# Side-chain swaps in a minibinder against an NgoFVII B3-like domain protein

The target was the restriction endonuclease type II NgoFVII C-terminal B3-like DNA-binding domain-containing protein from Bacillaceae.

Target sequence: MPRSGQYFDVELKRAHLNWGTEGASRSVYRRNEYEVYIPISMDNARRYTIRPGELFHCTSADGFFHGPLKATGSQGKLLEYGKNFHKEGDLRALGYWLKDRHNAREGDIVRVEFTGENSILLQFLRA

Starting binder sequence: QNLFSDEEYFELFFSLLPDPDEFDFDDEDEEAIKKLKEHHKKNVEKYKDKFTPEQIEDFLEVANSYPENQKKYLEYLIKLLEELLKEKQ

Backbone model:
């Protein structure tokens, strides 16, 4: 499916916002509280053919977040689709945007809009 | 001392441990299961010297928390990680 002009919405869940600090094993190996991710559903990864390691020129609509957004992880029957977005080289950048700029909570929405074949505009939408 | 870069750890975690709600594997598709096992073996072997025992335990705890009908696709990964943990203790 062509990308440009299309978008999908991601409902933020507790796991997405607290990946770095929550879980039984995190009492032994705790990561930084700003390490968050934006999941890519299987349906959207397939629909837009989002591949593991694919990079997107990315900005947020409020101008806070900018830089390369990376689709990372693997999902799909042949492990052919990317699974999660984060900023290439900086696992905390999305956390600063969502937590410090927006005080994001479970249930809030991130809109992922393709502004070109390899470019994304992120929007935060309070639920 | 953590021998993984943060990005390497993140990518590996989400390459090995799929979302249980989006776990799209047909239990009768032997070729897909074979590819999954090869994927697990490659990644564990590639990074085996970077794992600490605590990181291996983290991966094992998550893998063992999957619903029983999905855990069969992770059985080989669990075995690989348990063997690696033994080697590091």
């Amino acid at each position: 499916m062509p990308r440009s002009g299309q978008y999908f919405d991601v409902e933020l869940k507790r796991a997405h916002l607290n990946w770095g600090t929550e879980g039984a094993s995190r009492s032994v190996y705790r990561r930084n509280e700003y390490e968050v991710y934006i999941p890519i559903s299987m349906d959207n990864a397939r629909r837009y053919t989002i591949r593991p390691g694919e990079l997107f020129h990315c900005t947020s609509a409020d101008g806070f977040f900018h830089g390369p957004l990376k689709a990372t992880g693997s999902q799909g029957k042949l492990l052919e689709y990317g699974k999660n977005f984060h900023k290439e080289g900086d696992l905390r950048a999305l956390g600063y945007w969502l937590k410090d700029r927006h005080n994001a909570r479970e249930g809030d929405i991130v809109r992922v809009e393709f502004t070109g074949e390899n470019s994304i505009l992120l929007q935060f939408l309070r639920a | 001392q953590n021998l993984f870069s943060d990005e390497e750890y993140f990518e590996l975690f989400f390459s090995l441990l799929p979302d249980p709600d989006e776990f799209d594997f047909d239990d009768e598709d032997e070729e897909a299961i074979k590819k999954l096992k090869e994927h697990h073996k490659k990644n564990v072997e590639k990074y085996k010297d970077k794992f600490t025992p605590e990181q291996i335990e983290d991966f094992l705890e998550v893998a063992n928390s999957y619903p029983e009908n999905q855990k069969k696709y992770l059985e080989y990964l669990i075995k690989l990680l348990e063997e690696l943990l033994k080697e590091k203790q």

All structures and outcomes below were computed, and none was confirmed by experiment.

## Contacts around the target's R26, K70, K77 and L78

In step 1, the binder swaps D29Y and D58Q together ranked worse than the starting design. The binder's loop residue D29 had formed a salt bridge with the target's K77, while D58, in helix 3, had only grazed the target's S25 and R26. Both swaps removed a negative charge near a basic residue, a plausible cost, but the variant could not be placed reliably and neither swap could be singled out.

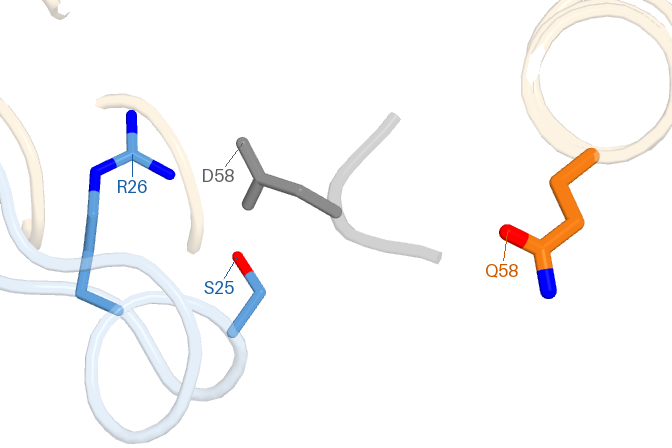
D58Q beside the target's S25 and R26, with the variant laid onto the earlier pose; the old side chain is gray, the new one orange and the target's residues blue. The close-ups each come from a single predicted structure, whose polar contacts are dashed; the discussion ignores those that don't recur across predictions.

Step 2 introduced E7P into helix 1, and predicted affinity decreased. E7 had made a salt bridge with the target's K70, packed against and hydrogen bonded to H86, and accepted a hydrogen bond from the G89 backbone. Proline lacks the carboxylate and can distort a helix. Either might have mattered, as the variant's pose was uncertain.

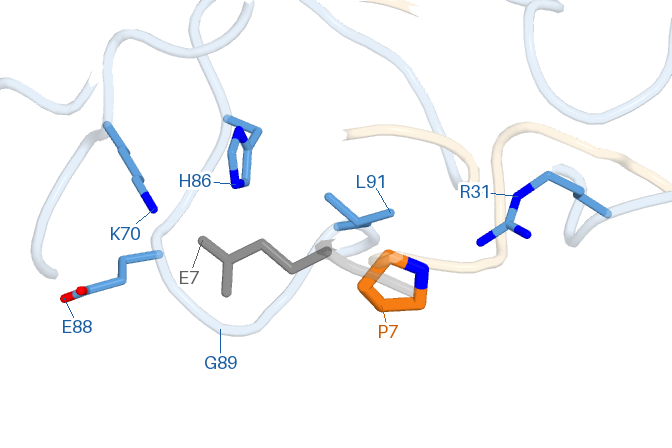
E7P near the target's K70, H86 and G89, with the variant laid onto the earlier pose.

Step 3 combined F13Y and D58E, and predicted binding was greatly improved. In helix 1, Y13 rested on the target's W19 as phenylalanine had. E58, longer than aspartate by a methylene, packed on the target's R26 and S27 and hydrogen bonded to the backbone of S27 and V28, although the binder's E7 lost its hydrogen bond to H86. The extra reach was an attractive explanation, but neither swap was tested alone. This variant became the parent sequence.

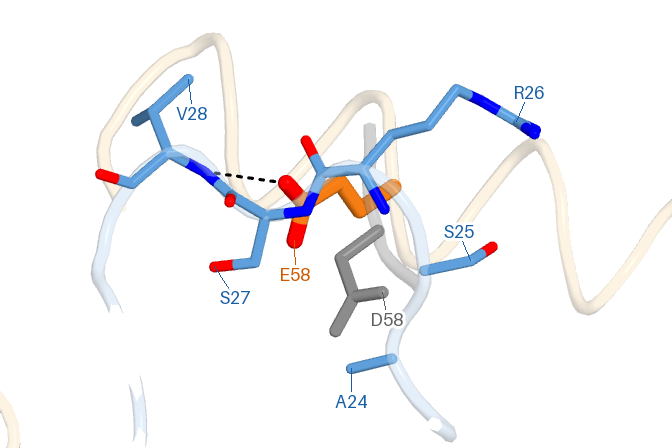
D58E with the target's A24, S25, R26, S27 and V28.

In step 4, K35I in helix 2 was predicted to strengthen binding. Both side chains packed on the target's L78, so the partner was unchanged, but nonpolar isoleucine probably suited a leucine surface better than charged lysine. The swap joined the parent sequence.

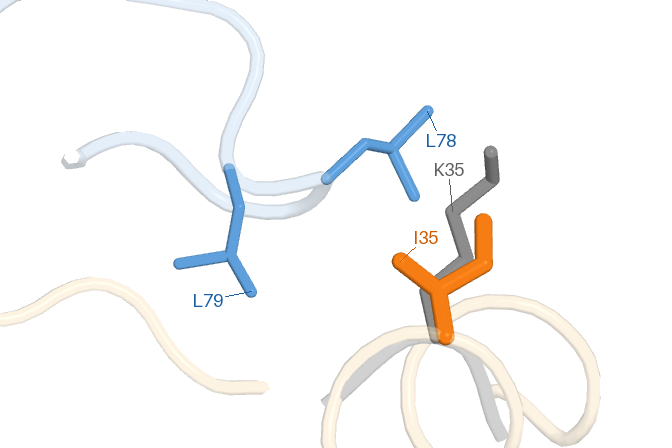
K35I beside the target's L78 and L79.

## Helix 1 and the following loop

Step 5 paired F10L with F14Q and ranked far worse. In the parent sequence, both helix 1 phenylalanines lay against the target's W19 and Y37. F10 also reached T72, N84, H86 and L91, while F14 packed on K83 and shared a backbone-to-backbone hydrogen bond with S74. No dependable pose emerged, but a smaller side chain and a polar one would be expected to cover this aromatic surface poorly. The parent sequence was kept.

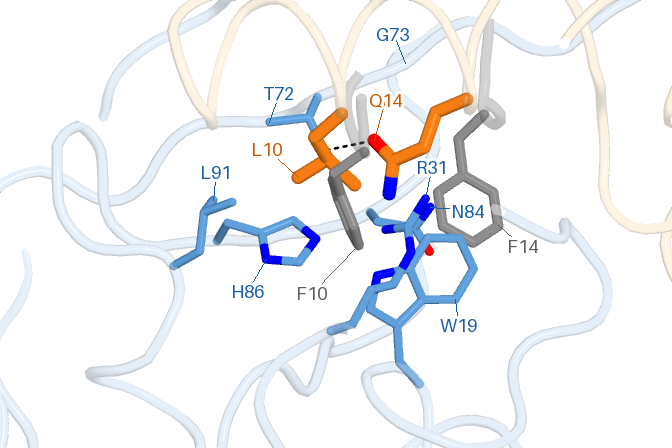
F10L and F14Q with target residues including W19, T72, N84, H86 and L91.

With S15K and F51L in step 6, predicted affinity was much lower. S15, in helix 1, had brushed the target's G73 and S74, and the longer lysine packed on G73. Loop position 51 had no consistent target contact with either side chain. Elsewhere, the binder's E7 regained its hydrogen bond to H86, but N2, D6 and F10 lost their packing on the target's Y29, E35 and N84, respectively.

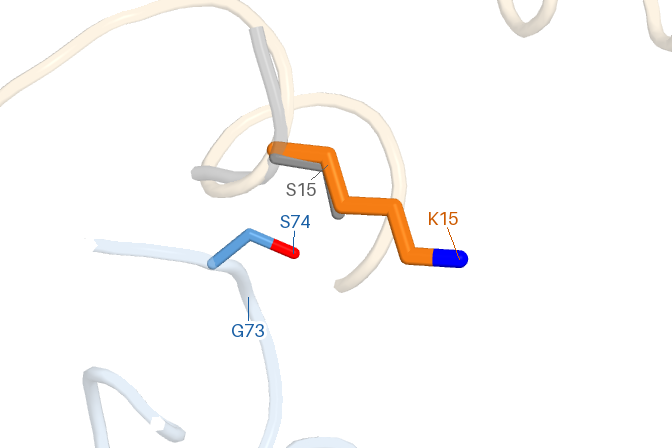
S15K beside the target's G73 and S74.

Step 7 made the loop swaps L17Q and E22W, which were predicted to weaken binding sharply. The backbone of L17 had hydrogen bonded to the target's K83, which Q17 scarcely touched. E22 had packed on the target's S41 and hydrogen bonded to the M42 backbone, whereas tryptophan, unable to accept such a bond, only packed on M42. New salt bridges from the binder's D6 and E58 to the target's R31 and R26 apparently did not compensate.

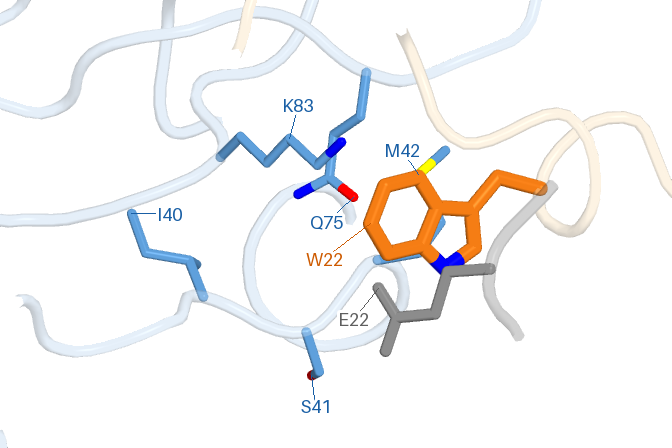
E22W with the target's S41, M42, Q75 and K83.

Step 8 tested S15K alone, and it ranked far worse. K15 again packed on the target's G73, and the binder's D6 and F10 again lost their packing on E35 and N84. This swap was therefore sufficient for a large loss without F51L. A long, positively charged side chain beside the target's loop may have unsettled the seating of helix 1.

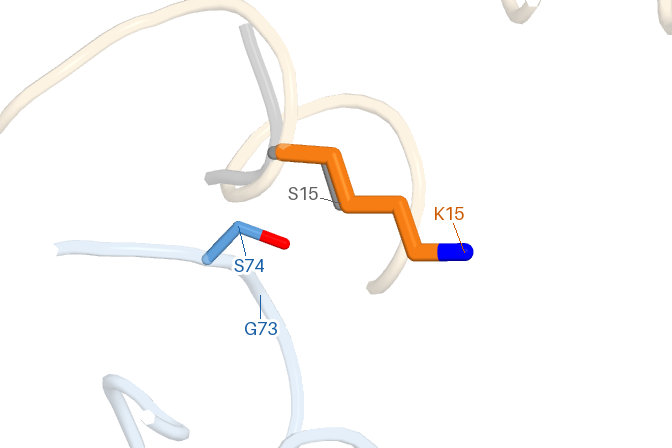
S15K as a single swap, next to the target's G73 and S74.

In step 9, F10L and the reversion E58D greatly reduced predicted binding. Leucine kept the target's W19, T72 and L91 but no longer reached Y37, N84 or H86. E58 had packed along the target's S25 to S27, with hydrogen bonds to S25 and the S27 backbone; D58 instead packed on A24 and hydrogen bonded to S27. Both smaller side chains covered less of the target, and their costs could not be separated.

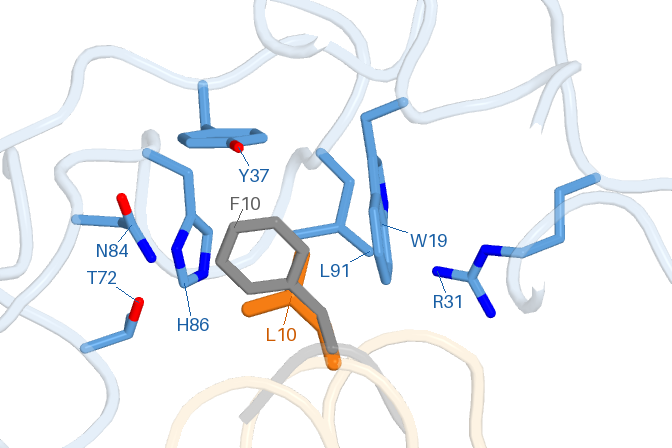
F10L among the target's W19, Y37, T72, N84, H86 and L91.

Predicted affinity decreased steeply with E7K in step 10. The glutamate had paired with the target's K70, packed on H86 and hydrogen bonded to the G89 backbone. The variant had no reliable pose, but lysine would be expected to repel K70 and could not accept that hydrogen bond. Together with E7P, this suggested a preference for an acid here.

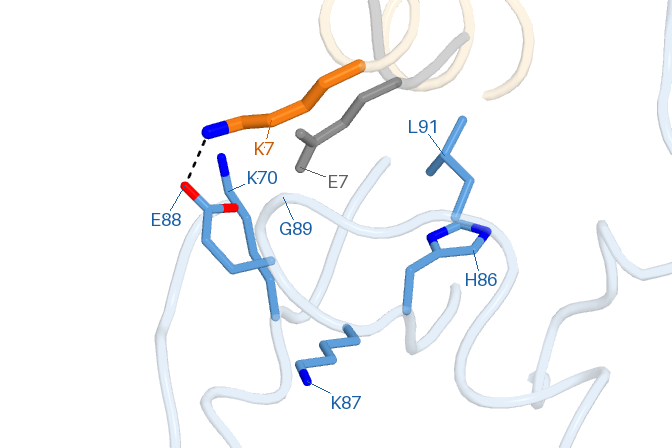
E7K near the target's K70, H86, E88 and G89.

## The lysine contacts, the W19 surface and the Y29 edge

The step 11 variant, carrying E11R and D29E, ranked worse. E11, in helix 1, had formed a salt bridge with the target's K70; arginine lost it and only skimmed T72 and G73. E29 kept the charge of D29 but lost its packing and salt bridge with the target's K77. The binder's E28 took over the K77 pairing and E22 paired with K83 while losing its M42 hydrogen bond, a rearrangement that seemingly fell short of covering the losses.

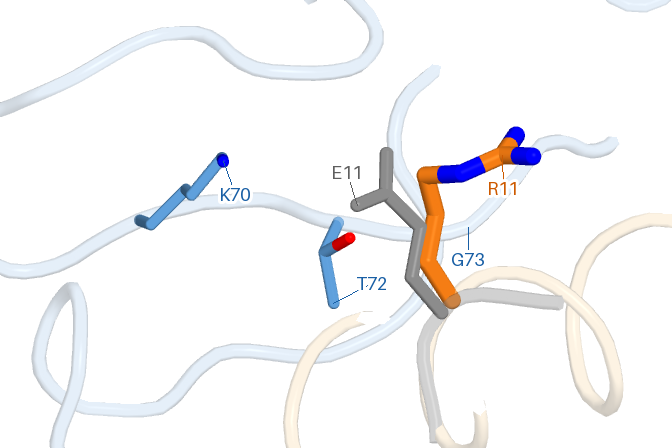
E11R beside the target's K70, T72 and G73.

Step 12 introduced F10Y and D24I, and predicted binding was strongly reduced. Tyrosine retained the packing of F10 except on the target's N84, and the neighbouring binder residue Y9 lost contact with W19. Loop residue D24 had lightly touched the target's M42, R46, G76 and K77, whereas isoleucine made no lasting contact. The added hydroxyl may have fitted poorly, or the acid may have mattered near those basic residues.

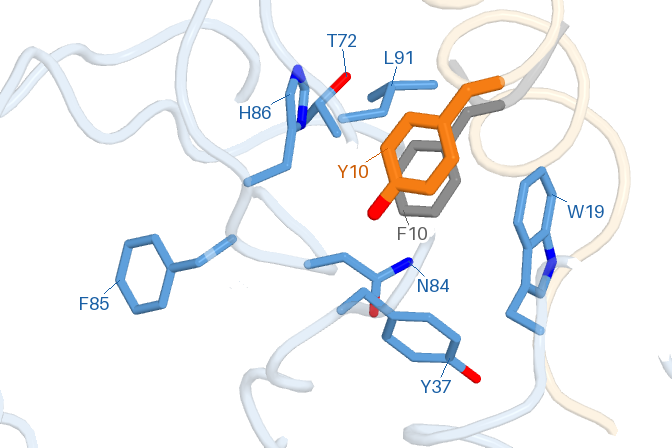
F10Y among the target's W19, Y37, T72, N84, H86 and L91.

N2D and L36E, in step 13, ranked far worse. N2, near the binder's N terminus, had packed on the target's Y29, and L36, in helix 2, had grazed the target's L79. Neither acid held a contact, and the binder's E22 and D29 lost their M42 hydrogen bond and K77 packing, respectively. Such small direct contacts hardly explained the size of the loss; L36E might also have disturbed the binder's own packing.

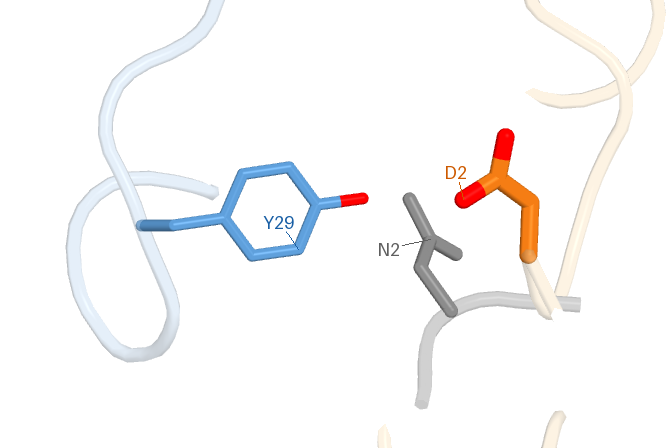
N2D beside the target's Y29.

Step 14 combined Y9D with E58Q, and predicted affinity was far lower. Y9, in helix 1, had packed on the target's W19, an aromatic surface poorly suited to a small charged residue. Glutamine kept the length of E58 but gave up its charge beside the target's S25 to S27 loop. With the pose unresolved, either swap could have been responsible.

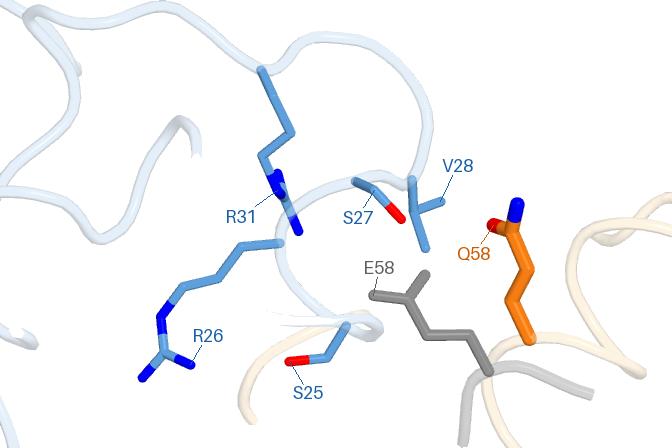
E58Q near the target's S25, R26, S27 and V28.

In step 15, Q1E and Y9V were predicted to weaken binding greatly. The terminal Q1 had made only glancing contact with the target's Y29, while Y9 had rested on W19. The variant could not be positioned with confidence. Valine is hydrophobic but short and less favorable in helices, so this step and the previous one were consistent with a need for a large ring at position 9, without isolating it.

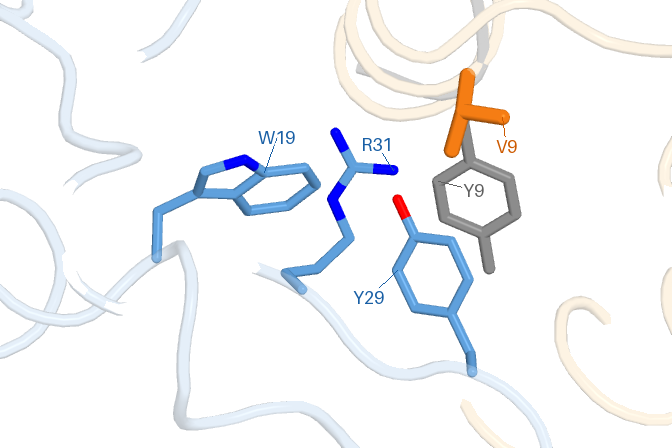
Y9V with the target's W19, Y29 and R31.

## Contacts at the target's K83 and Y29

Step 16 introduced F14M and L17M, and predicted affinity increased. M14 preserved the packing on the target's W19, Y37 and K83 and the backbone hydrogen bond with S74, and it also reached N84. M17 kept the backbone hydrogen bond to K83, and the binder's E58 gained one to the backbone of the target's R26. Flexible, nonpolar methionine may have conformed better to this surface, though the credit belonged to the pair. Both swaps entered the parent sequence.

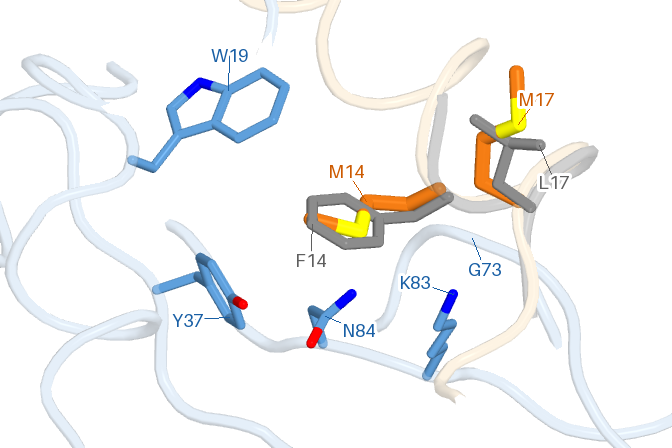
F14M and L17M with the target's W19, Y37, G73, K83 and N84.

In step 17, N2D alone ranked worse, and the parent sequence was retained. As in step 13, aspartate lost the packing on the target's Y29. The binder's M14 and D24 also lost their packing on K83 and K77, respectively, while E11 gained contact with H86. A neutral amide probably lay against the tyrosine ring more readily than a carboxylate.

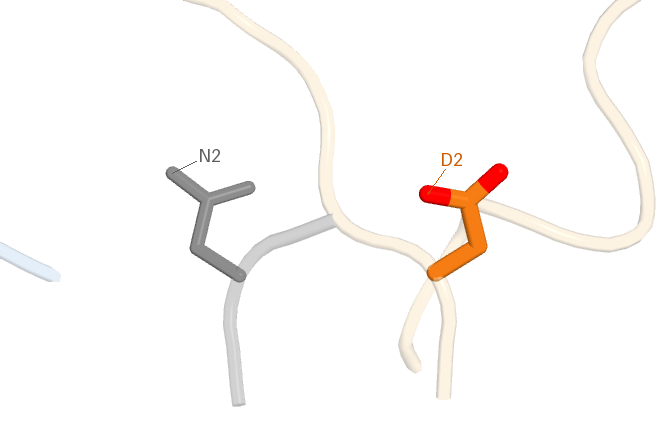
N2D, with the old binder laid onto the new pose and no target residue close enough to be drawn.

## The complete interface

The best design, from step 16, carried F13Y, F14M, L17M, K35I and D58E. It ranked far better than the start, and its interface was predicted with confidence.

Final binder sequence: QNLFSDEEYFELYMSLMPDPDEFDFDDEDEEAIKILKEHHKKNVEKYKDKFTPEQIEEFLEVANSYPENQKKYLEYLIKLLEELLKEKQ

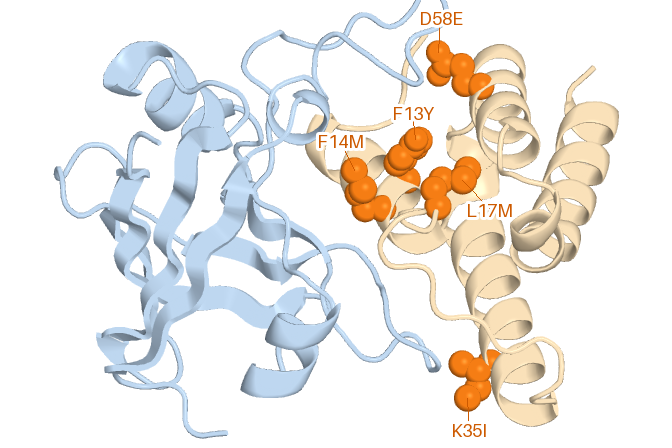
The whole final complex, with the target pale blue, the binder pale orange and the side chains that differ from the start as orange spheres.

The predictions favored a hydrophobic face on helix 1, with the binder's Y9, F10, Y13 and M14 covering the target's W19, and F10 and M14 extending to Y37 and N84. They also favored methionine at binder position 17, beside the target's K83, and isoleucine at 35, against the target's L78.

Around this core, the favored binder residues were mostly acidic: E7 by the target's H86 and G89 backbone, E11 paired with K70, E22 at the M42 backbone, D24 and D29 at K77, and E58 along S25 and R26. Neutral N2 suited the target's Y29.

The clearest swaps to avoid, each tested alone, were proline or lysine at binder position 7, lysine at 15 and aspartate at 2. On the weaker evidence of paired swaps, the predictions also disfavored shrinking positions 9 or 10, adding a hydroxyl at 10, making 14, 17 or 36 polar, removing the surrounding acids, lengthening D29 or shortening E58.